# Sequence changes in a nanobody against a DUF3168 domain-containing protein

## The problem posed by the site

The target is a DUF3168 domain-containing protein from Paenibacillaceae, and the binder is a nanobody. The site is chemically mixed. Strands present aromatic and aliphatic side chains beside several lysines and arginines, while a neighboring loop offers an acidic residue and exposed backbone. A binder therefore has to cover greasy surface and also give the positive charges suitable partners.

All structures and outcomes here are computed by a structure prediction model; no experiment has tested them.

Target sequence: MNKVISLRIALRTLLGAVHSRVFYEIAPEDAEYPLGSFLLSNSYDDGTMENFVLEVDGWDSPEDGDTTALETLMDAFDKAIHKQVIRTNGMAFIIYRENRLPLDDPDKRLRGRRIIYQVRTFGGG

Starting nanobody sequence: QVQLQESGGGLVQAGGSLRLSCAASGSILSDDDVTWYRQAPGKQREWVATMAEDDIEIYASSVEGRFTLSRDNAKNTVYLQMNSLKPEDTAVYYCNLKTRRAQYWGQGTQVTVSS

Predicted structure:
Amino acid sequence: MNKVISLRIALRTLLGAVHSRVFYEIAPEDAEYPLGSFLLSNSYDDGTMENFVLEVDGWDSPEDGDTTALETLMDAFDKAIHKQVIRTNGMAFIIYRENRLPLDDPDKRLRGRRIIYQVRTFGGG
Amino acid sequence: QVQLQESGGGLVQAGGSLRLSCAASGSILSDDDVTWYRQAPGKQREWVATMAEDDIEIYASSVEGRFTLSRDNAKNTVYLQMNSLKPEDTAVYYCNLKTRRAQYWGQGTQVTVSS
């Protein structure tokens, strides 16, 4: 199985245990808020293995602009994957949080948050 | 800037033990990864074990249960304790340090396991 596909499946399992509405890359247009998405947005080879950048996004549309539910969701995602070791396809992956940032949307009712992770790869020779 | 020196290799009978050392010329930080690789003649380099951030230890399946990582921060050294050695463990063992900005390699230490 392709290394990227195996990693995506494992990530969906970990994030999906936190919240039922988690999608790869793009959520369906009719998905209810709050929701999450994740993307392996980049990769690079450091001379030892191909490593990845993982983006985990959360979105909410709170009527009063209160982001408490969104921040709680993002913290739960982070607890599920920061410093987690994933073993799949003869490889090991470890996930490190790099930074957090808000996301803008033309719809001013939407609130978005992104956590960026480095995924370091070991094995798979 | 950082120099790595492996030591502790040698000749040992199957079933024996060796402890490899990877000594760094500077501090090994808590978010640095120290990895052991090995390479036998005519084969590709093989990942063996990694001591990752916060002393998370990850082992290749071929060595899990037999090899153990440890560290001594005062000496800027990571150790690989190799027990129950097999002839297929014969290789040059290399230490690799990955920091936020760079990676460094040692020159390697030979491990030979006789039948």

Numbering runs sequentially along each chain, so nanobody positions do not follow an antibody numbering scheme.

In the starting model, the binder's Asp33 in CDR1 forms a salt bridge with the target's Arg120 and a hydrogen bond with its Tyr96. In CDR2, Thr50 and Ile58 cover the target's Phe122, and Ile58 also meets Val85 and Ile94. In CDR3, Lys98 pairs with the target's Asp46, and the Gln103 side chain hydrogen-bonds to the backbone of that same residue. This is the first working design.

## Thr50Val with Asp54Met

The Thr50Val and Asp54Met pair is predicted to compromise affinity for the target severely. Both positions are in CDR2. Thr50 rests against the target's Phe122, while Asp54 has no steady partner. The model finds no placement of the new binder that can be trusted, so the replacement contacts cannot be read. Nor can the loss be assigned to either change. The working design stays as it was.

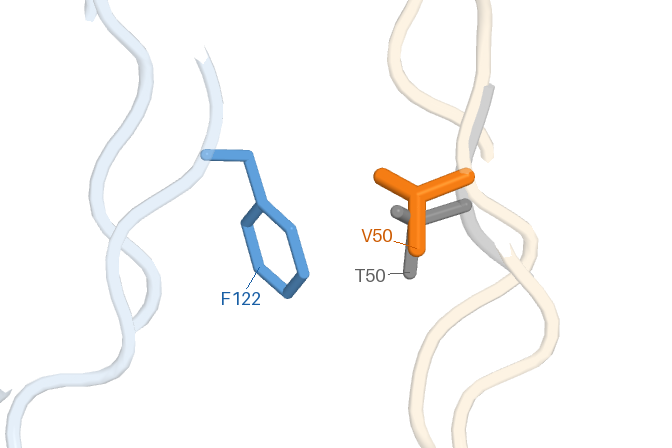
Close-up of Thr50Val near the target's Phe122, with the old side chain in gray, the new one in orange and target residues in blue. Only one of the repeated predictions is pictured each time, with dashes for its possible hydrogen bonds; the text counts only contacts that most of the models share.

## Asp54Phe with Gln103Glu

Adding Asp54Phe and Gln103Glu to the binder should make binding weaker, by the model's estimate. The binder adopts a different pose, in which Phe54 sits against the target's Met1 and Ile9. In CDR3, Glu103 lacks the hydrogen bond that Gln103 made to the backbone of Asp46. The large nonpolar Phe54 may favor the alternative surface, but the pair leaves each change's share unknown. The candidate is set aside.

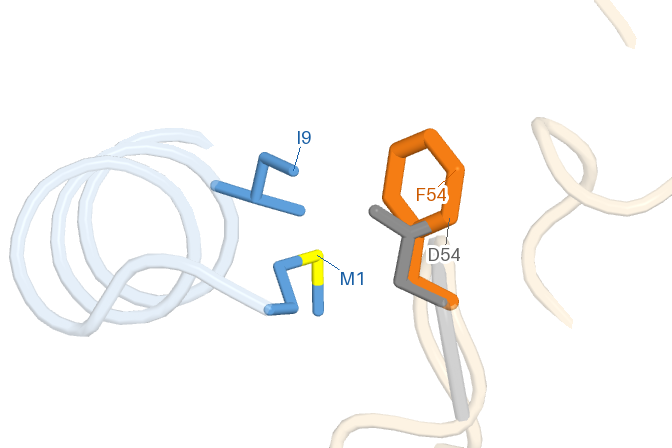
Close-up of Asp54Phe beside the target's Met1 and Ile9, with the old binder laid onto the new pose.

## Glu53Trp

Once the Glu53Trp variant is considered, predicted binding to the target stays about level with the working design. Glu53, in CDR2, lies against the target's Lys83. Trp53 keeps that contact, adds one with Tyr96 and forms a hydrogen bond to Tyr96 through its own backbone. Aromatic contact probably offsets the loss of a negative charge near the lysine. With no clear gain, the change is not carried forward.

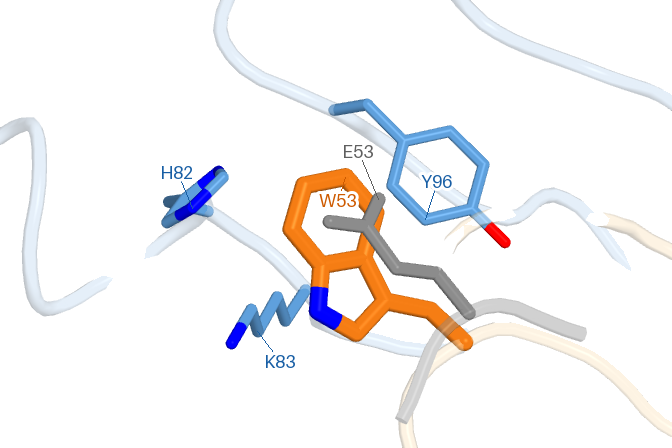
Close-up of Glu53Trp with the target's His82, Lys83 and Tyr96.

## Asn96Leu with Gln103Tyr

Predicted binding with Asn96Leu and Gln103Tyr worsens. Both changes fall in CDR3. Asn96 has no steady contact with the target, whereas the Gln103 side chain hydrogen-bonds to the backbone of Asp46. The variant has no reliable modelled placement, so the fate of that bond is unknown. Replacing the amide of Gln103 with a bulky aromatic ring may disturb the site, though Asn96Leu could also contribute. The working design is retained.

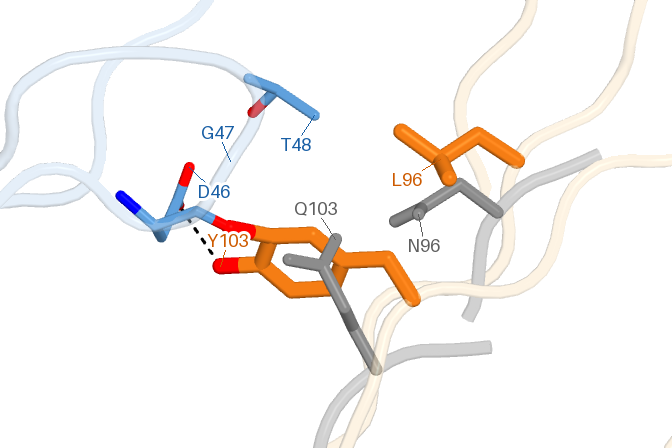
Close-up of Gln103Tyr and Asn96Leu with the target's Asp46, Gly47 and Thr48.

## Glu53Leu with Tyr59Pro

The Glu53Leu and Tyr59Pro pair is predicted to spare affinity for the target, with a result close to the working design. Leu53 touches the target's Lys83 and Tyr96 and adds a backbone hydrogen bond to Tyr96. Pro59, also in CDR2, gains a backbone hydrogen bond to Arg87, where Tyr59 made only slight contact. The binder's Lys98 also comes against Asp46. A nonpolar residue 53 can evidently be accommodated in the model, but these added contacts bring no clear advantage. Neither change is kept.

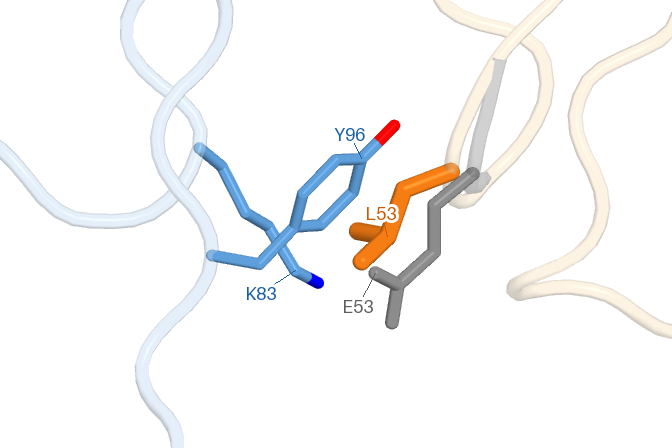
Close-up of Glu53Leu with the target's Lys83 and Tyr96.

## Asp33Gln

Adding Asp33Gln to the binder should make binding much weaker, according to the prediction. This single change replaces the CDR1 acid that forms a salt bridge with the target's Arg120 and a hydrogen bond with Tyr96. Gln33 is polar but uncharged, so it cannot preserve the salt bridge; that is a likely reason for the loss. No dependable pose emerges to show what Gln33 does instead. Asp33 remains in the working design.

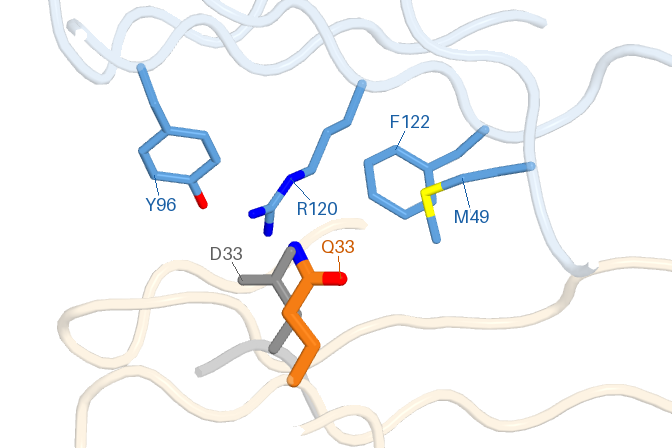
Close-up of Asp33Gln with the target's Met49, Tyr96, Arg120 and Phe122.

## Arg101Tyr with Gln103Glu

Once the Arg101Tyr and Gln103Glu variant is considered, predicted binding to the target decreases sharply relative to the working design. Arg101 has no steady contact in the current model, while Gln103 holds the backbone of Asp46. Glu103 brings negative charge near that acidic residue, which may be unfavorable. However, the model gives no trustworthy placement, and Arg101Tyr changes at the same time. The candidate is dropped.

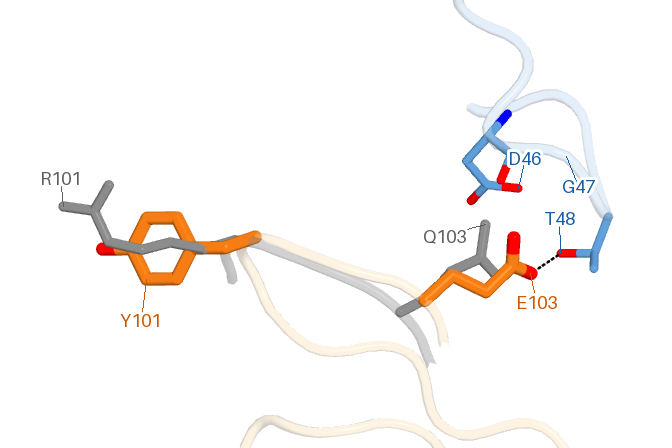
Close-up of Gln103Glu and Arg101Tyr with the target's Asp46, Gly47 and Thr48.

## Asp31Glu

Predicted binding with Asp31Glu improves. The change lengthens a CDR1 side chain while keeping its negative charge. Asp31 only grazes the target's Arg120, and Glu31 has no steady contact at all, so the direct contacts do not explain the gain. Because the change is made alone, the predicted benefit does belong to it, even without a visible cause. Asp31Glu is carried forward, and the binder containing it becomes the working design.

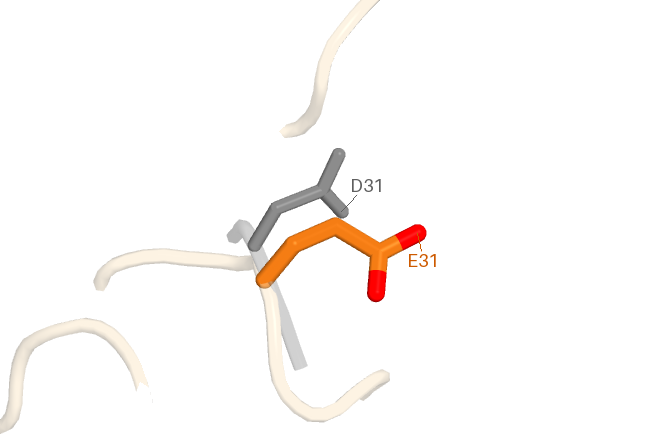
Close-up of Asp31Glu, with no target residue close enough to be drawn.

## Asp33Ile with Lys98Tyr

The Asp33Ile and Lys98Tyr pair is predicted to spare affinity for the target, at about the level of the working design. Ile33 gives up the salt bridge with Arg120 and the hydrogen bond with Tyr96, but lies against the target's Met49, Arg120 and Phe122. Tyr98 loses the salt bridge with Asp46 yet hydrogen-bonds to it and touches Tyr44 and Met49. New nonpolar and aromatic contacts may compensate for the lost charge pairs. The two changes are not separated, and neither is carried forward.

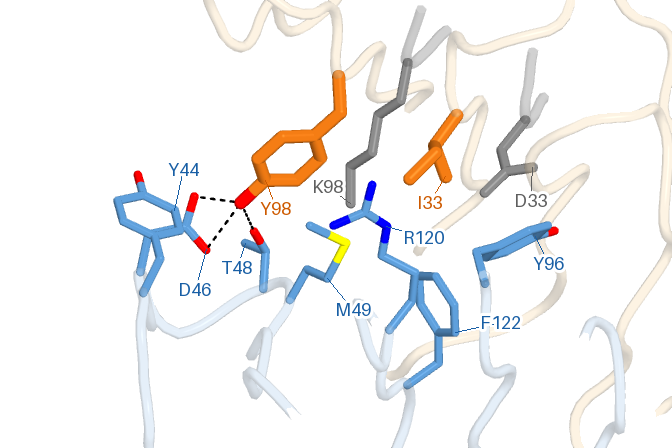
Close-up of Lys98Tyr and Asp33Ile with the target's Tyr44, Asp46, Thr48, Met49, Tyr96, Arg120 and Phe122.

## Thr50Tyr with Glu53Ile

Adding Thr50Tyr and Glu53Ile to the binder should make binding weaker, in the model's ranking. Tyr50 retains contact with the target's Phe122 and reaches Ile94. Ile53, however, has no steady contact, whereas Glu53 in the working design forms a salt bridge with Lys83 and a backbone hydrogen bond to Tyr96. Asp33 also loses its hydrogen bond to Tyr96, although the binder's Glu64 gains a salt bridge with Arg87. The extra aromatic contact probably does not repay these losses. The working design stands.

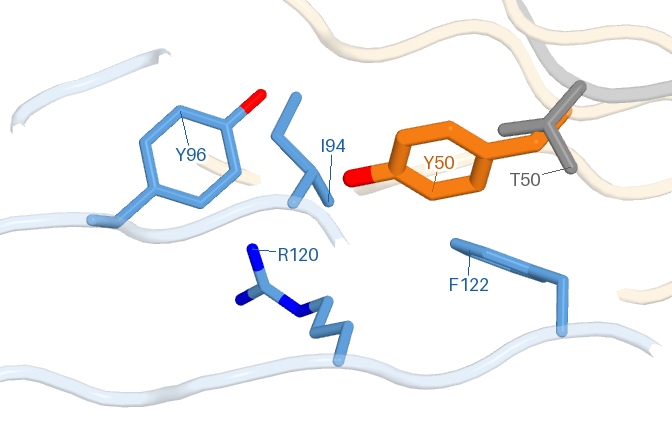
Close-up of Thr50Tyr with the target's Ile94, Tyr96, Arg120 and Phe122.

## Asp33Val with Ile58Asp

Once the Asp33Val and Ile58Asp variant is considered, predicted binding to the target decreases greatly relative to the working design. Val33 cannot form the salt bridge that Asp33 makes with Arg120. In CDR2, Asp58 puts a charge where Ile58 meets the target's nonpolar Val85 and Ile94. Both substitutions plausibly mismatch their surroundings, but no reliable pose is available and their effects cannot be divided. Neither is kept.

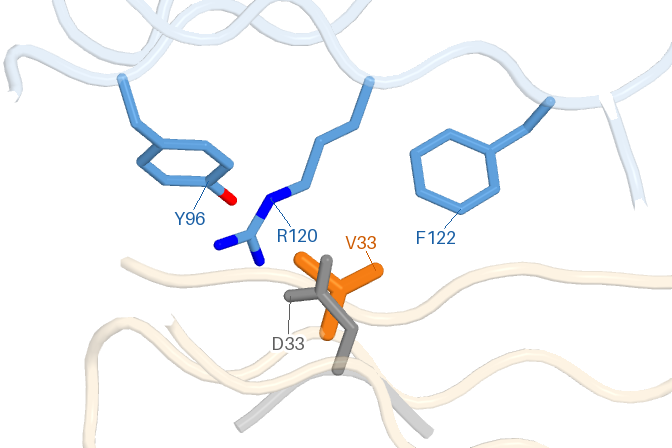
Close-up of Asp33Val with the target's Tyr96, Arg120 and Phe122.

## Tyr59Gly with Lys98Arg

Predicted binding with Tyr59Gly and Lys98Arg worsens. The local contacts largely survive: Gly59 keeps the backbone hydrogen bond to the target's Arg87, and Arg98 keeps its salt bridge with Asp46 and hydrogen bond with Thr48. Arg98 now rests against Met49 instead of Thr48. Gln103 gains a hydrogen bond to Asp46, but Asp33 loses Tyr96, Arg45 loses the backbone of Gly47, and Glu53 loses its salt bridge with Lys83. These wider polar losses may explain the decline. The working design is unchanged.

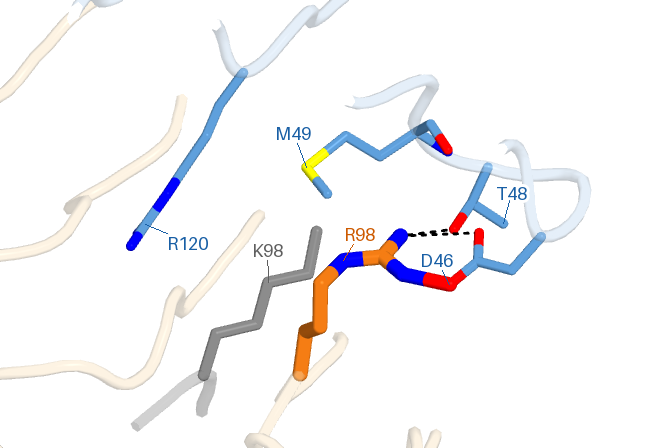
Close-up of Lys98Arg with the target's Asp46, Thr48, Met49 and Arg120.

## Asp33Ser with Ala52Asn

The Asp33Ser and Ala52Asn pair is predicted to compromise affinity for the target severely. Ser33 is smaller than Asp33 and uncharged, so the salt bridge with Arg120 cannot persist. Ala52, in CDR2, lightly touches the target's Ile94 and Tyr96; Asn52 introduces a larger polar group there. Loss of the charge pair is a plausible contributor, but the modelled pose is unreliable and Ala52Asn may matter too. Both original residues stay.

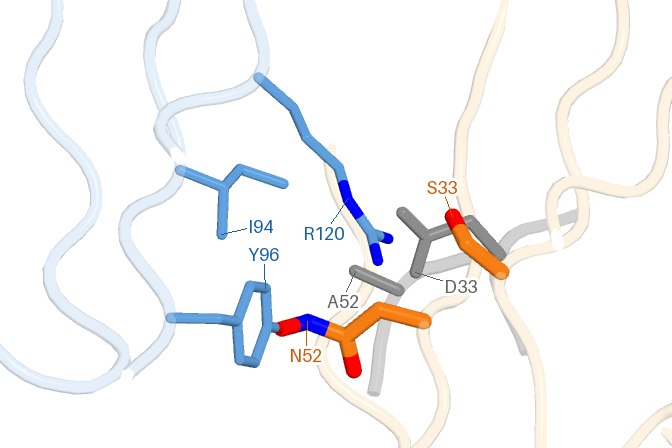
Close-up of Asp33Ser and Ala52Asn with the target's Ile94, Tyr96 and Arg120.

## Asp33Thr with Glu53Val

Adding Asp33Thr and Glu53Val to the binder should make binding much weaker, again by prediction. The pair removes two acids that form salt bridges in the working design, Asp33 with the target's Arg120 and Glu53 with its Lys83. Losing both charges together may leave this basic surface poorly matched. With no pose to rely on, the new contacts and the separate effects remain unknown. The candidate is not adopted.

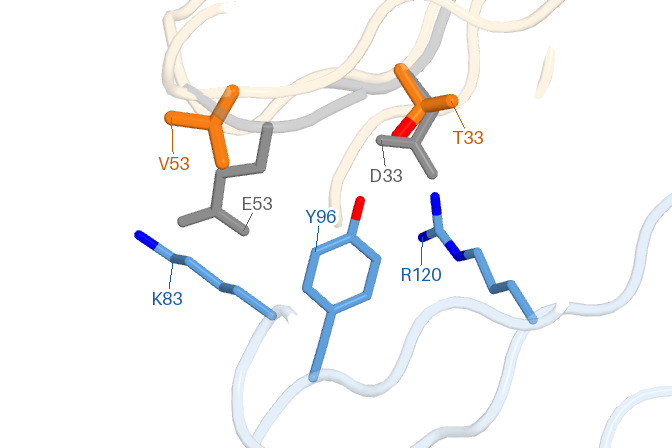
Close-up of Glu53Val and Asp33Thr with the target's Lys83, Tyr96 and Arg120, the variant laid onto the earlier design's pose.

## Ala52Ile with Asp54Gly

Once the Ala52Ile and Asp54Gly variant is considered, predicted binding to the target decreases relative to the working design. Ile52 makes fuller contact with the target's Ile94, Tyr96 and Phe122 than Ala52 does. Gly54 has no side chain with which to keep Asp54's salt bridge to Lys83. The added nonpolar contact may not cover that loss, although the pair cannot show how much each change contributes. Neither is carried forward.

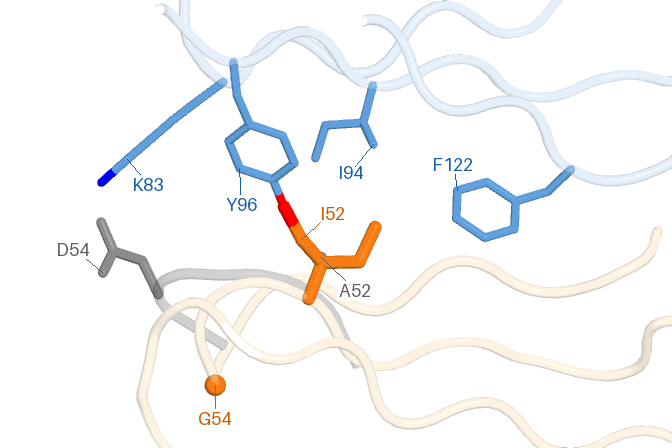
Close-up of Ala52Ile and Asp54Gly with the target's Lys83, Ile94, Tyr96 and Phe122.

## Asp33Glu with Asp54Ser

Predicted binding with Asp33Glu and Asp54Ser worsens markedly. Glu33 keeps the negative charge but is longer than Asp33, so charge alone may not satisfy this position. Ser54, meanwhile, cannot maintain the salt bridge between Asp54 and the target's Lys83. The model settles on no trustworthy arrangement, leaving open which change does more harm. The working design keeps both aspartates.

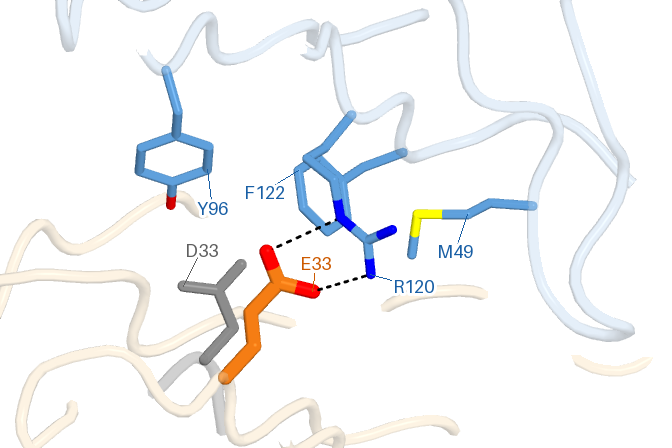
Close-up of Asp33Glu with the target's Met49, Tyr96, Arg120 and Phe122.

## Thr50Met with Asp54Ala

The Thr50Met and Asp54Ala pair is predicted to compromise affinity for the target. Met50 still covers the target's Phe122, so that contact survives the change. Ala54 loses the salt bridge with Lys83, and the binder's Tyr59 loses its backbone hydrogen bond to Arg87. The missing polar contacts are a reasonable explanation, but the two changes remain untested apart. The candidate does not replace the working design.

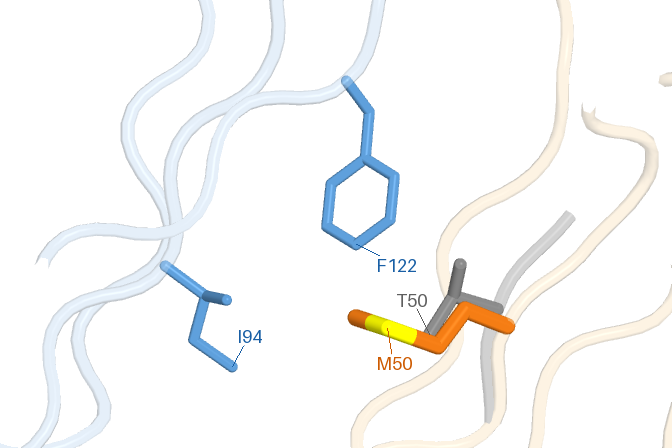
Close-up of Thr50Met with the target's Ile94 and Phe122.

## Glu53Phe with Thr99Arg

Adding Glu53Phe and Thr99Arg to the binder should make binding tighter, according to the model. Phe53 gives up the salt bridge with the target's Lys83 and the backbone hydrogen bond to Tyr96, but spreads across Lys83, Val85, Ile94 and Tyr96. Glu31 now meets Lys83 and Tyr96 and makes a backbone hydrogen bond to Arg120. These contacts may outweigh the lost Asp54 salt bridge with Lys83 and the reduced contact from Ile56 and Ile58. Arg99, like Thr99, only skims Arg120, so its role is unclear. Both changes enter the new working design.

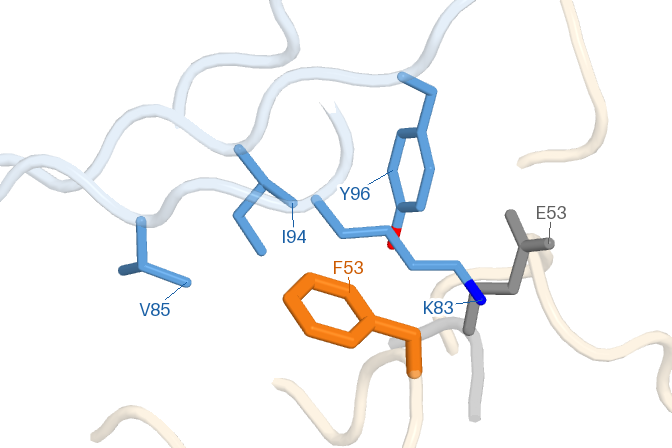
Close-up of Glu53Phe with the target's Lys83, Val85, Ile94 and Tyr96.

## Ile56Met with Tyr59Pro

Once the Ile56Met and Tyr59Pro variant is considered, predicted binding to the target increases relative to the working design. Met56 settles against the target's Val85, which Ile56 touches only lightly. Pro59 makes a backbone hydrogen bond to Arg87, where Tyr59 has no steady contact. Elsewhere, the binder's Thr35 gains Phe122, Trp47 gains Ala92, and Ile58 exchanges Phe122 for Val85. Better nonpolar coverage may help, but the pair does not reveal which change matters more. Both are carried forward.

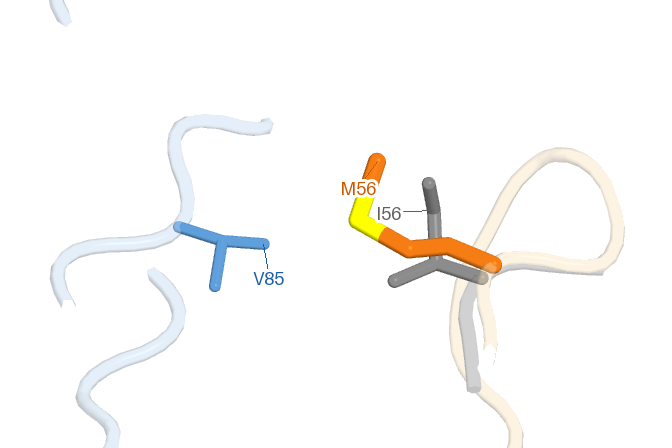
Close-up of Ile56Met with the target's Val85.

## The final design

The best design overall combines Asp31Glu, Glu53Phe, Thr99Arg, Ile56Met and Tyr59Pro. It is predicted to bind far better than the starting nanobody, and its modelled interface is confident.

Final nanobody sequence: QVQLQESGGGLVQAGGSLRLSCAASGSILSEDDVTWYRQAPGKQREWVATMAFDDMEIPASSVEGRFTLSRDNAKNTVYLQMNSLKPEDTAVYYCNLKRRRAQYWGQGTQVTVSS

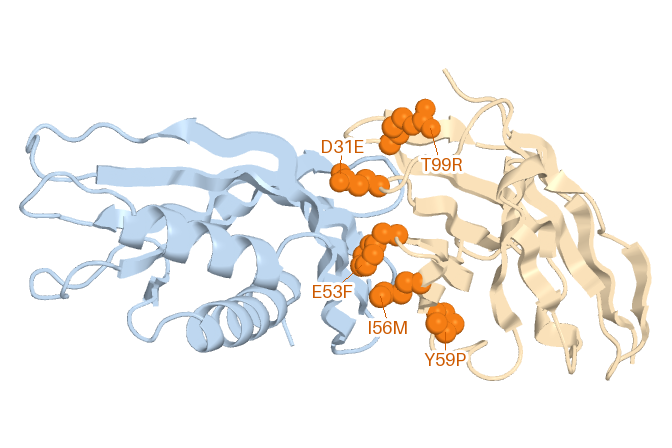
The whole final complex, with the target in pale blue, the binder in pale orange and the side chains that differ from the start shown as orange spheres.

## What this target wants from a binder

The predictions favor an acid at the CDR1 position facing the target's Arg120 and Tyr96. Asp33 fills that role in the final model. Gln33 alone is strongly disfavored, and Val, Ser, Thr and Glu all fare badly in pairs. Ile33 is tolerated only alongside Tyr98, so the acid is the safer choice rather than an absolute need. At position 31, Glu is favored over Asp, for reasons the direct contacts leave unclear.

CDR2 is favored as a largely nonpolar surface over Val85, Ile94, Tyr96 and Phe122 of the target. At position 53, a broad aromatic side chain looks most useful: Phe appears in an improved pair, and Trp holds level alone. Leu is tolerated in a pair, while Ile and Val occur only in losing pairs. Met56 and Pro59 are favored together, with Ile58 kept nonpolar. Thr50 is best left alone on present evidence, though none of its replacements is tested singly. Replacing Asp54 also accompanies every loss in which it is tried, yet its salt bridge is absent from the final model, so its importance remains doubtful.

In CDR3, the predictions favor a positive Lys98 beside the target's Asp46 and a Gln103 side chain that can hydrogen-bond to the backbone there. Tyr98 can hold level in combination, while the pair containing Arg98 does worse. Changes at Gln103 always come with a second change and always lose, so caution is reasonable but not proof. Arg101 also merits keeping, since it forms a salt bridge with the target's Glu98 in the final model.

Overall, the predicted preference is for broad nonpolar cover in CDR2, flanked by an acid facing Arg120 and a base facing Asp46. The main things to avoid are casual replacement of Asp33 and the assumption that one added contact will repay polar contacts lost elsewhere.